Engineer: The target is pyruvate:ferredoxin oxidoreductase core domain-containing protein.

Target sequence: MIPDSKKAILHGPKSAPVTLVGWGSSKGAILDGMEDLKTDGIETNFLQVRYVNPFPTDFVQEALGQARRKIAIENNYSAQMAGLIREKTGIAMDNTIVKFDGRPFSQNEIYEGVKDIIKNGVKEVTVSHA

Starting minibinder: SEELLQKRAKILFDIHMEKGEGASVDMLLKLIDIIASLSPDPLEGYKEAYEKVKNSNLPEEKKNFVLQGIENYIEIAEEELEEANQ

Backbone model:
């Protein structure tokens, strides 16, 4: 059985003004995008959720309970991970960056999406490719 | 027994892959974890499950969510193999 400590991971500083929340294989793009954001003076951390059953409720609740702005990054239009987190912990995401085409997020899509949220106050950023 | 649990999980999983309905994403990911973690080669089991989900009749959004979940399981399984070799 997988230990609880591997079911979710918080990357970066324990406290940051922006917390990114991700599911699946977007980890590399998110980590790279965080470096781009840091260069612009935007400090982030990243909660990587790796299990939904059993859900790592206590870890997620502790990580997000300390978070200021919570941005879900999901490759689906219904924001399924954000919904599950709210169901399990009661904590709502502040914003989402979504992509519908099944392709991995790029580093630039993460960077530009987070900047758009911060600059323009949008609730949801949709990343699409024709 | 673990053998019986795995066998039952395989049967149920295969039914859902063919029907494309009747199971939540958390149930599917639990079945996949049971099947692969109890296999002689868990990493290969997760990779096999990935292909079955990819080729399944699941609705696209559910399929994508489950595929991403299996990628997490593969990442963990690879980490455990790497740690065992240190």
């Amino acid at each position: 059985m997988i230990p609880d400590s591997k079911k979710a991971i918080l990357h970066g500083p324990k406290s940051a003004p922006v917390t990114l929340v991700g599911w699946g294989s977007s980890k590399g793009a998110i980590l790279d995008g965080m470096e781009d954001l840091k260069t612009d003076g935007i400090e982030t951390n990243f909660l990587q959720v790796r299990y939904v059953n059993p859900f790592p409720t206590d870890f997620v609740q502790e990580a997000l309970g300390q978070a200021r702005r919570k941005i879900a990054i999901e490759n689906n239009y219904s924001a399924q991970m954000a919904g599950l987190i709210r169901e399990k912990t009661g904590i709502a995401m502040d914003n989402t960056i979504v992509k519908f085409d099944g392709r991995p997020f790029s580093q630039n899509e993460i960077y530009e999406g987070v900047k758009d949220i911060i600059k323009n106050g949008v609730k949801e950023v949709t990343v699409s490719h024709a | 027994s673990e053998e019986l649990l795995q066998k039952r999980a395989k049967i149920l999983f295969d039914i859902h892959m063919e029907k494309g309905e009747g199971a939540s994403v958390d149930m599917l990911l639990k079945l996949i974890d049971i099947i692969a973690s109890l296999s002689p080669d868990p990493l290969e089991g997760y990779k096999e499950a990935y292909e079955k989900v990819k080729n399944s009749n699941l609705p696209e959004e559910k399929k994508n969510f489950v595929l991403q979940g299996i990628e997490n399981y593969i990442e963990i399984a690879e980490e455990e193999l790497e740690e065992a070799n240190q």

Analyst: Every structure and binding effect here is a computed prediction, not a measurement.

Engineer: What happens when the binder takes E61D and N72V, both in its fourth helix?

Analyst: That mutant is a far poorer predicted binder, with no reliable placement on the target. Binder Glu61 originally hydrogen-bonds to target Ser78 and Gln80, and binder Asn72 to the backbone of target Val49. Aspartate has less reach and valine's side chain cannot hydrogen-bond, so either could be responsible.

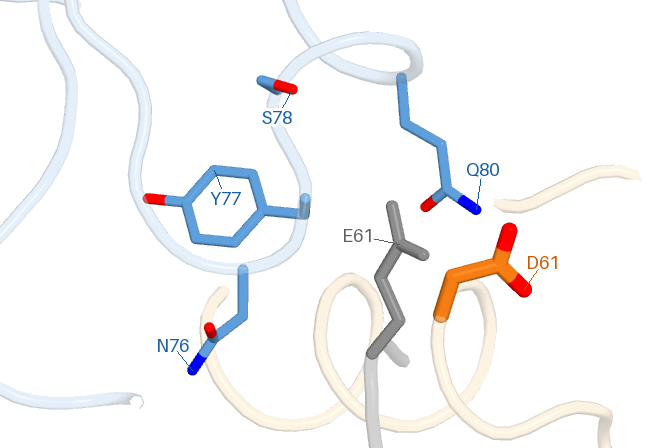
E61D near target Asn76, Tyr77, Ser78 and Gln80, with the old side chain gray, the new one orange and target residues blue. Only one of the repeated predictions is pictured each time, with dashes for its possible hydrogen bonds; the description keeps to bonds found in a majority of the models.

Engineer: And N72F with Y73F?

Analyst: This is also a much poorer predicted binder than the start, and its position is uncertain. Phenylalanine replaces the amide of binder Asn72 with a bulky nonpolar ring, which may not fit beside target Val49 and Arg50. Binder Tyr73, which rests on target Tyr51, loses only its hydroxyl.

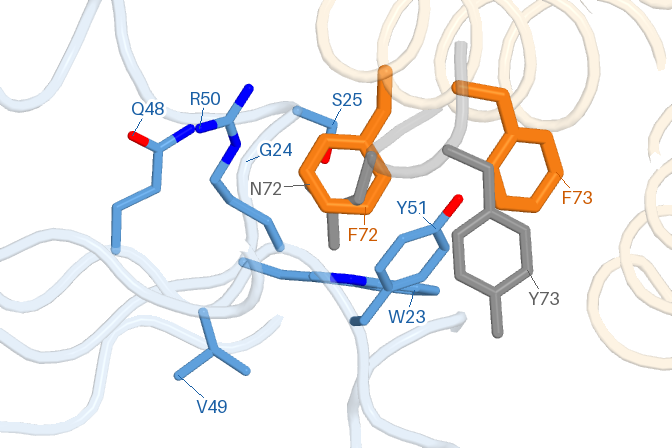
N72F and Y73F with target Val49, Arg50 and Tyr51.

Engineer: What about pairing E61D with I76M?

Analyst: The pair makes a poorer predicted binder. Asp61 only grazes the target and loses the hydrogen bonds to Ser78 and Gln80, presumably because it is one carbon shorter. Farther along the helix, binder Ile76 fits against target Ile2, Arg50 and Tyr51, whereas flexible methionine keeps only Arg50.

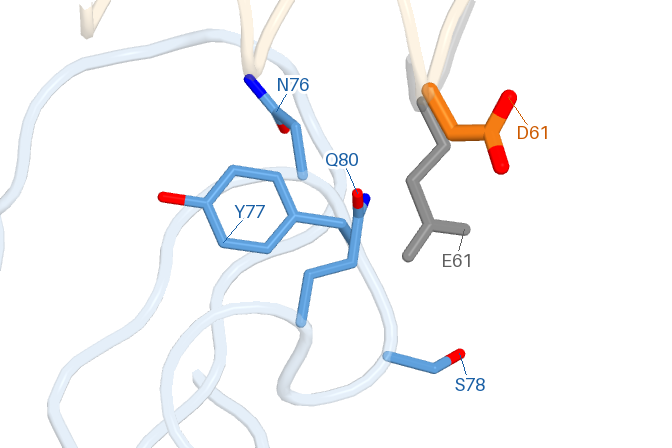
E61D beside target Asn76, Tyr77, Ser78 and Gln80.

Engineer: Suppose K30S, in the second helix, comes with E61T.

Analyst: Then it is a far poorer predicted binder. Binder Ser30 hydrogen-bonds to target Asn53, where lysine lay against it, but short Thr61 makes none of glutamate's hydrogen bonds. Binder Asp26 and Asn72 also lose their bonds to target Asn53 and Val49, so one new bond comes with several losses.

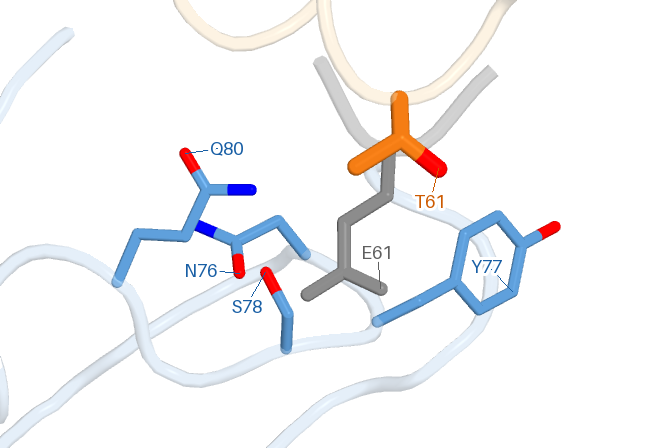
E61T with target Asn76, Tyr77, Ser78 and Gln80.

Engineer: How do Q68L and E79K fare?

Analyst: They give a much poorer predicted binder, without a dependable bound arrangement. Binder Gln68 lies against target Trp23 and Gly24, and leucine removes its polar tip. Binder Glu79 forms a salt bridge with target Arg50, so lysine probably turns attraction into repulsion.

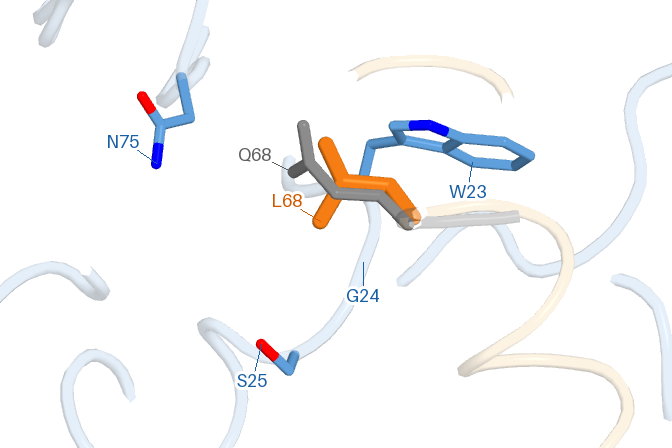
Q68L overlaid on the earlier pose, near target Trp23, Gly24 and Ser25.

Engineer: What do F65Y and E75D do?

Analyst: The result is a poorer predicted binder. Binder Phe65 nestles among target Trp23, Val52, Gln80 and Met81. Tyrosine adds a hydrogen bond to the Met81 backbone but loses Val52 and the backbone bond to Trp23. Binder Asp75 gives up glutamate's salt bridges to target Lys27 and Arg50 and its hydrogen bond to Gln48. Keeping the charge seems insufficient without the reach.

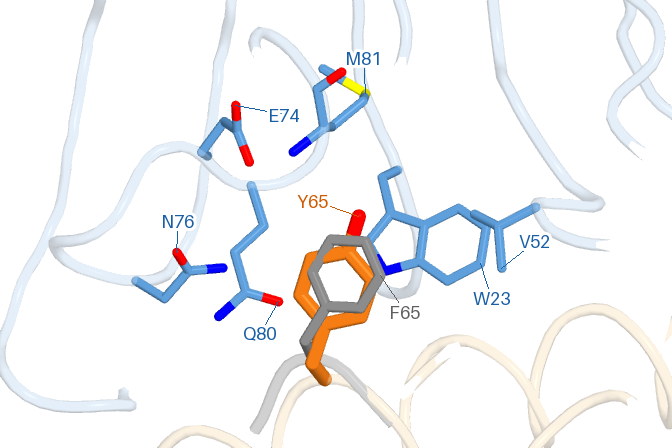
F65Y among target Trp23, Val52, Gln80 and Met81.

Engineer: And F65G together with E83P?

Analyst: That one is a far poorer predicted binder, and where it sits is unclear. Glycine removes the binder's ring from the largely hydrophobic patch around target Trp23. Proline removes binder Glu83's salt bridge to target Lys6, and both new residues tend to destabilize helices.

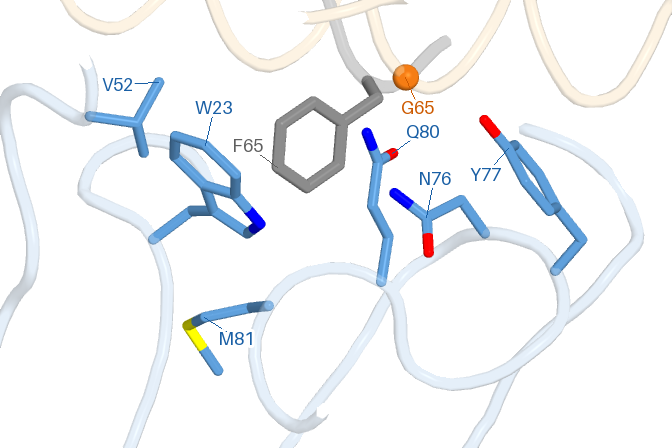
F65G facing target Trp23, Val52, Gln80 and Met81.

Engineer: How does the design take K30L and F65N?

Analyst: It becomes a much poorer predicted binder, with no trustworthy docking. Small, polar asparagine is probably a weak substitute for the ring against target Trp23 and Met81. Leucine also removes the charge of binder Lys30 beside target Asn53, and the two effects cannot be separated.

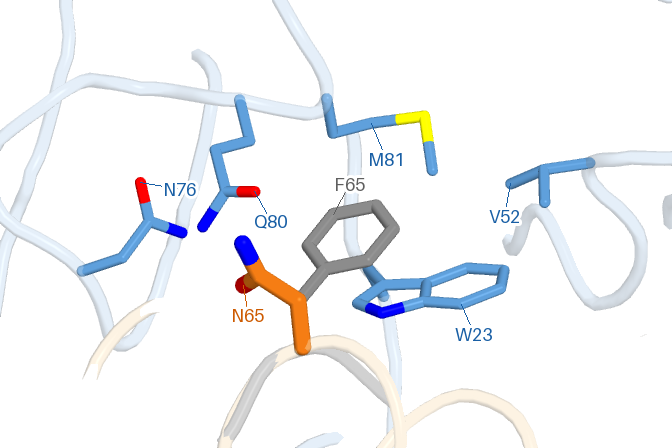
F65N superimposed on the earlier pose, with target Trp23, Val52 and Met81.

Engineer: What comes of E61L with Y73F?

Analyst: A far poorer predicted binder comes of it. Binder Phe73 still rests on target Tyr51, but Leu61 merely brushes target Tyr77 and has no polar group to offer Ser78. Binder Leu29 and Phe65 also lose touch with target Val52. The contacts point toward position 61, though neither replacement appears alone.

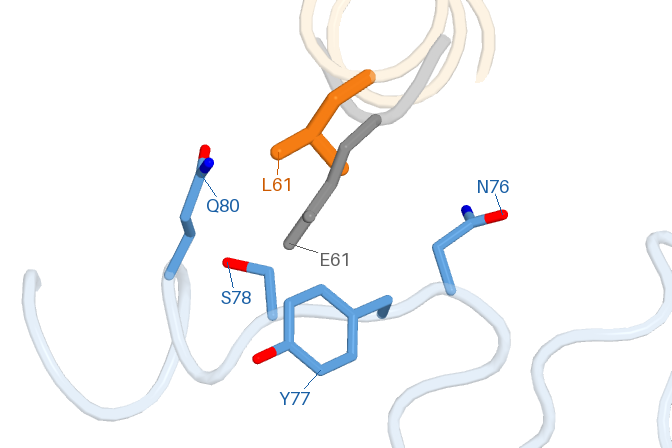
E61L next to target Asn76, Tyr77, Ser78 and Gln80.

Engineer: And if the replacements are F65K and Y73L?

Analyst: The mutant is a much poorer predicted binder than the start, still the best design so far, and cannot be placed reliably. Lysine would bring a charge to the nonpolar surface of target Trp23 and Val52, while leucine removes the ring that meets target Tyr51.

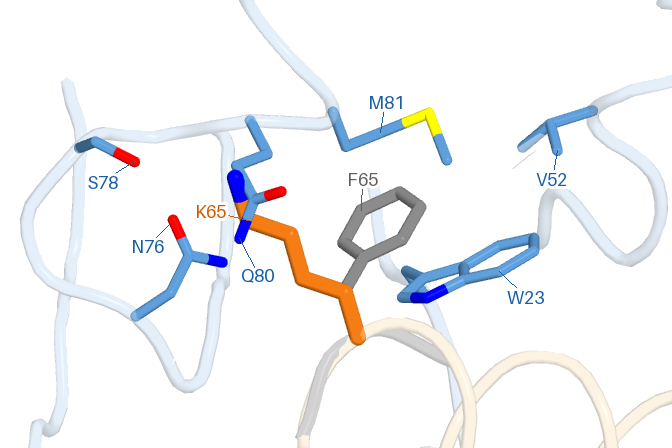
F65K laid onto the earlier pose, near target Trp23, Val52 and Met81.

Engineer: What about D26Q and M27I, neighbors in the second helix?

Analyst: This mutant is a better predicted binder and becomes the best design so far, so both replacements carry forward. Binder Gln26 keeps aspartate's backbone hydrogen bond to target Asn53, and its longer, neutral side chain now lies against Val52 and Asn53. Binder Ile27, like methionine, only skims Asn53. The added packing plausibly explains the gain, but Ile27 may contribute.

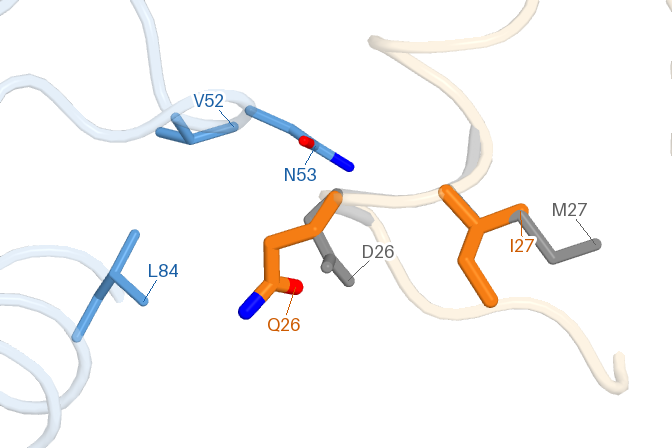
D26Q and M27I with target Val52, Asn53 and Leu84.

Engineer: On that design, what do E61K and E79K do?

Analyst: They make a far poorer predicted binder whose placement is unresolved. Lysine cannot accept the hydrogen bonds that binder Glu61 makes around target Tyr77 and Ser78, and binder Lys79 would face the like charge of target Arg50.

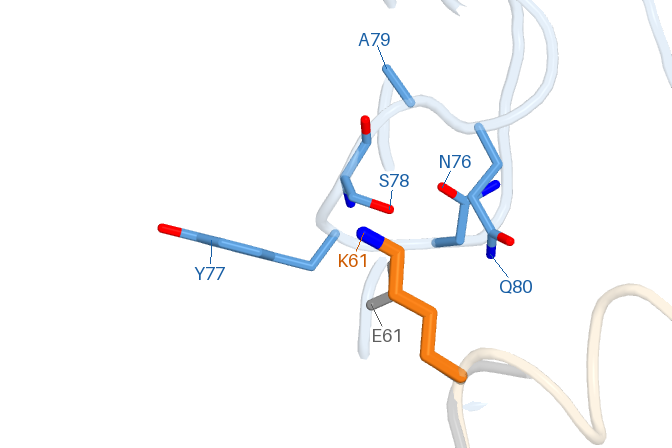
E61K overlaid on the earlier pose, beside target Tyr77, Ser78 and Gln80.

Engineer: How about V25H and E71H, one in each contacting helix?

Analyst: Compared with the best design so far, it is a much poorer predicted binder. Binder His71 settles against target Ser25, which glutamate hardly reached, while His25 loses valine's faint contact with target Gln80. Elsewhere, binder Gln26, Asn72 and Ile76 lose interactions with target Asn53, Val49 and Tyr51, respectively. The local changes alone do not explain so large a drop.

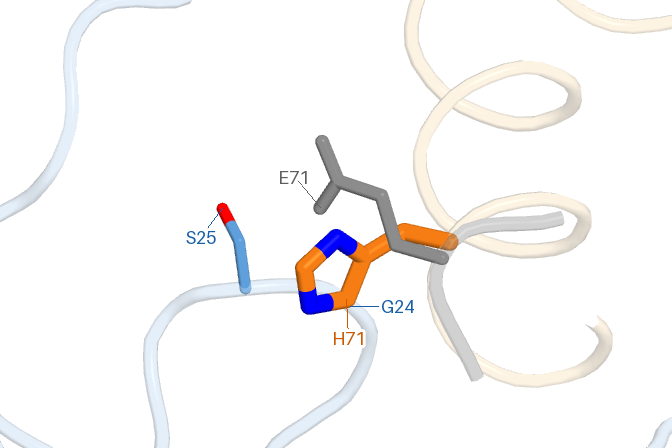
E71H near target Gly24 and Ser25.

Engineer: And D33E with E71W?

Analyst: Here the mutant is a better predicted binder, and both replacements join the best design so far. In the second helix, Glu33 keeps aspartate's hydrogen bond and packing with target Tyr51. Binder Trp71 spreads across target Gly24, Ser25 and Lys27. Binder Gln68 gains hydrogen bonds to Ser25, and Asn72 one to the Gly24 backbone, although Leu29 loses target Val52. The broad ring may seat the helix more snugly, but its share is not isolated.

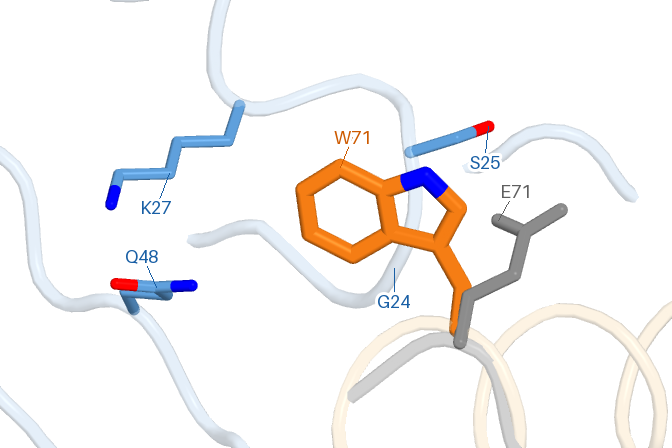
E71W with target Gly24, Ser25, Lys27 and Gln48.

Engineer: From there, what happens with K30R and E75Q?

Analyst: That is a poorer predicted binder. Binder Arg30 lies against target Asn53 as lysine does, but neutral Gln75 loses the links to target Lys27, Arg50 and Gln48. Binder Asn72 also drops its bonds to target Gly24 and Val49. Taken with E75D, this suggests position 75 needs both charge and length.

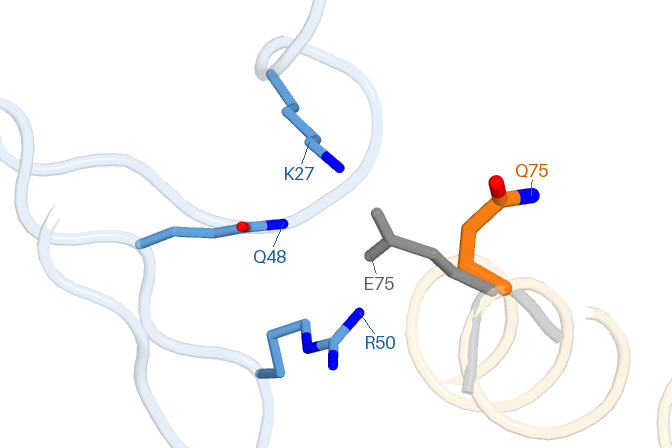
E75Q beside target Lys27, Gln48 and Arg50.

Engineer: What about F65N alongside Y73I?

Analyst: The combination is a far poorer predicted binder, with no credible bound position. The binder gives up the rings that meet target Trp23 and Tyr51, and the smaller side chains probably cannot cover those surfaces.

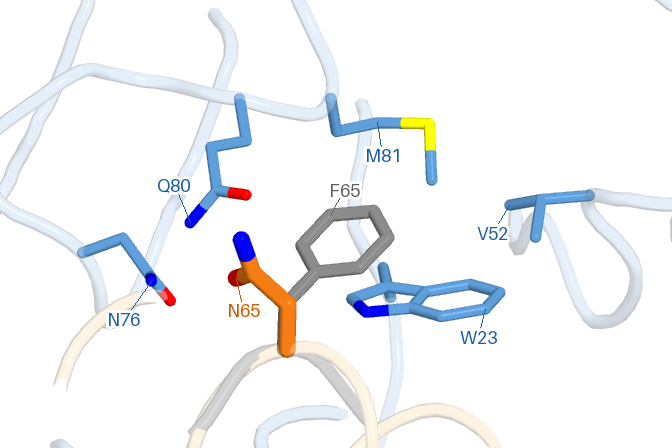
F65N set onto the earlier pose, with target Trp23, Val52 and Met81.

Engineer: How do Q68H and E80M compare?

Analyst: They give about as good a predicted binder as the best design so far, and are not kept. Binder His68 retains glutamine's contacts with target Trp23, Gly24 and Ser25, and adds hydrogen bonds to Trp23 and Asn75. Binder Met80 trades glutamate's salt bridge with target Lys6 for packing against Ile2 and Lys6, while binder Glu79 picks up a bridge to that lysine. Extra contacts do not necessarily improve the prediction.

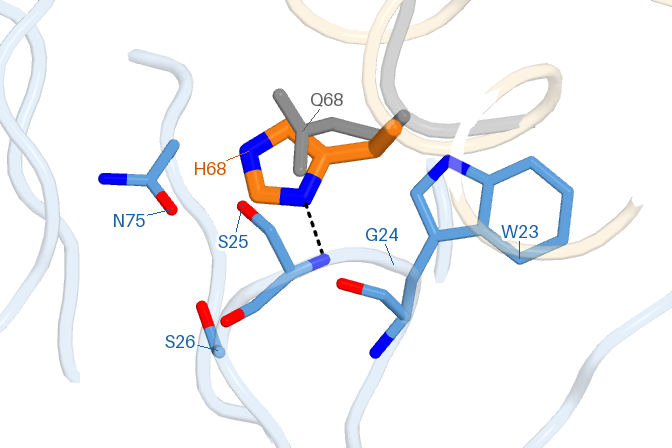
Q68H among target Trp23, Gly24, Ser25 and Asn75.

Engineer: And N72H with E80L?

Analyst: It is a much poorer predicted binder, and its docking is uncertain. Binder Asn72 hydrogen-bonds to the backbones of target Gly24, Val49 and Arg50, a geometry histidine may be too bulky to match. Leucine removes binder Glu80's bridge to target Lys6, but the mutant with methionine there holds level, so suspicion falls more on His72.

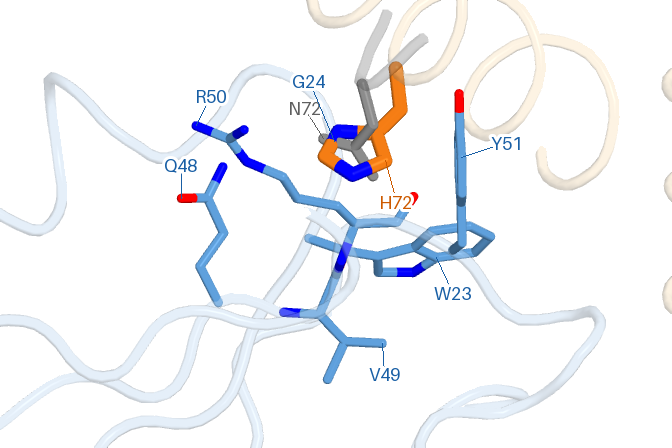
N72H near target Gly24, Val49 and Arg50.

Engineer: Which design is best overall?

Analyst: The one carrying D26Q, M27I, D33E and E71W. It is a far better predicted binder than the start, with a confidently modelled interface.

Final sequence: SEELLQKRAKILFDIHMEKGEGASVQILLKLIEIIASLSPDPLEGYKEAYEKVKNSNLPEEKKNFVLQGIWNYIEIAEEELEEANQ

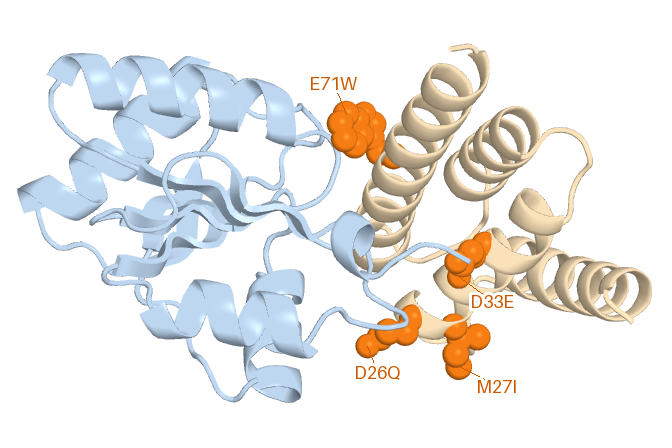
The whole final complex, with the target pale blue, the binder pale orange and side chains that differ from the start as orange spheres.

Engineer: So what does this target want from a binder?

Analyst: All replacements come in pairs, so individual preferences are inferred. On the binder's fourth helix, the predictions favor phenylalanine at 65 against target Trp23, Val52 and Met81, an aromatic at 73 and isoleucine at 76 against target Tyr51, and tryptophan at 71 over target Gly24 to Lys27. They favor Glu61 reaching target Ser78, compact Asn72 bonding to the target backbone, and glutamine or histidine at 68. Binder Glu75 and Glu79 suit target Arg50, while acids at 80 and 83 meet target Lys6, with 80 apparently more tolerant.

On the second helix, they favor Gln26 against target Val52 and Asn53, and an acid at 33 bonding to target Tyr51. They disfavor shortening or neutralizing Glu61 or Glu75, putting lysine at 61 or 79, placing bulky or nonpolar residues at 72, and giving up the phenylalanine at 65.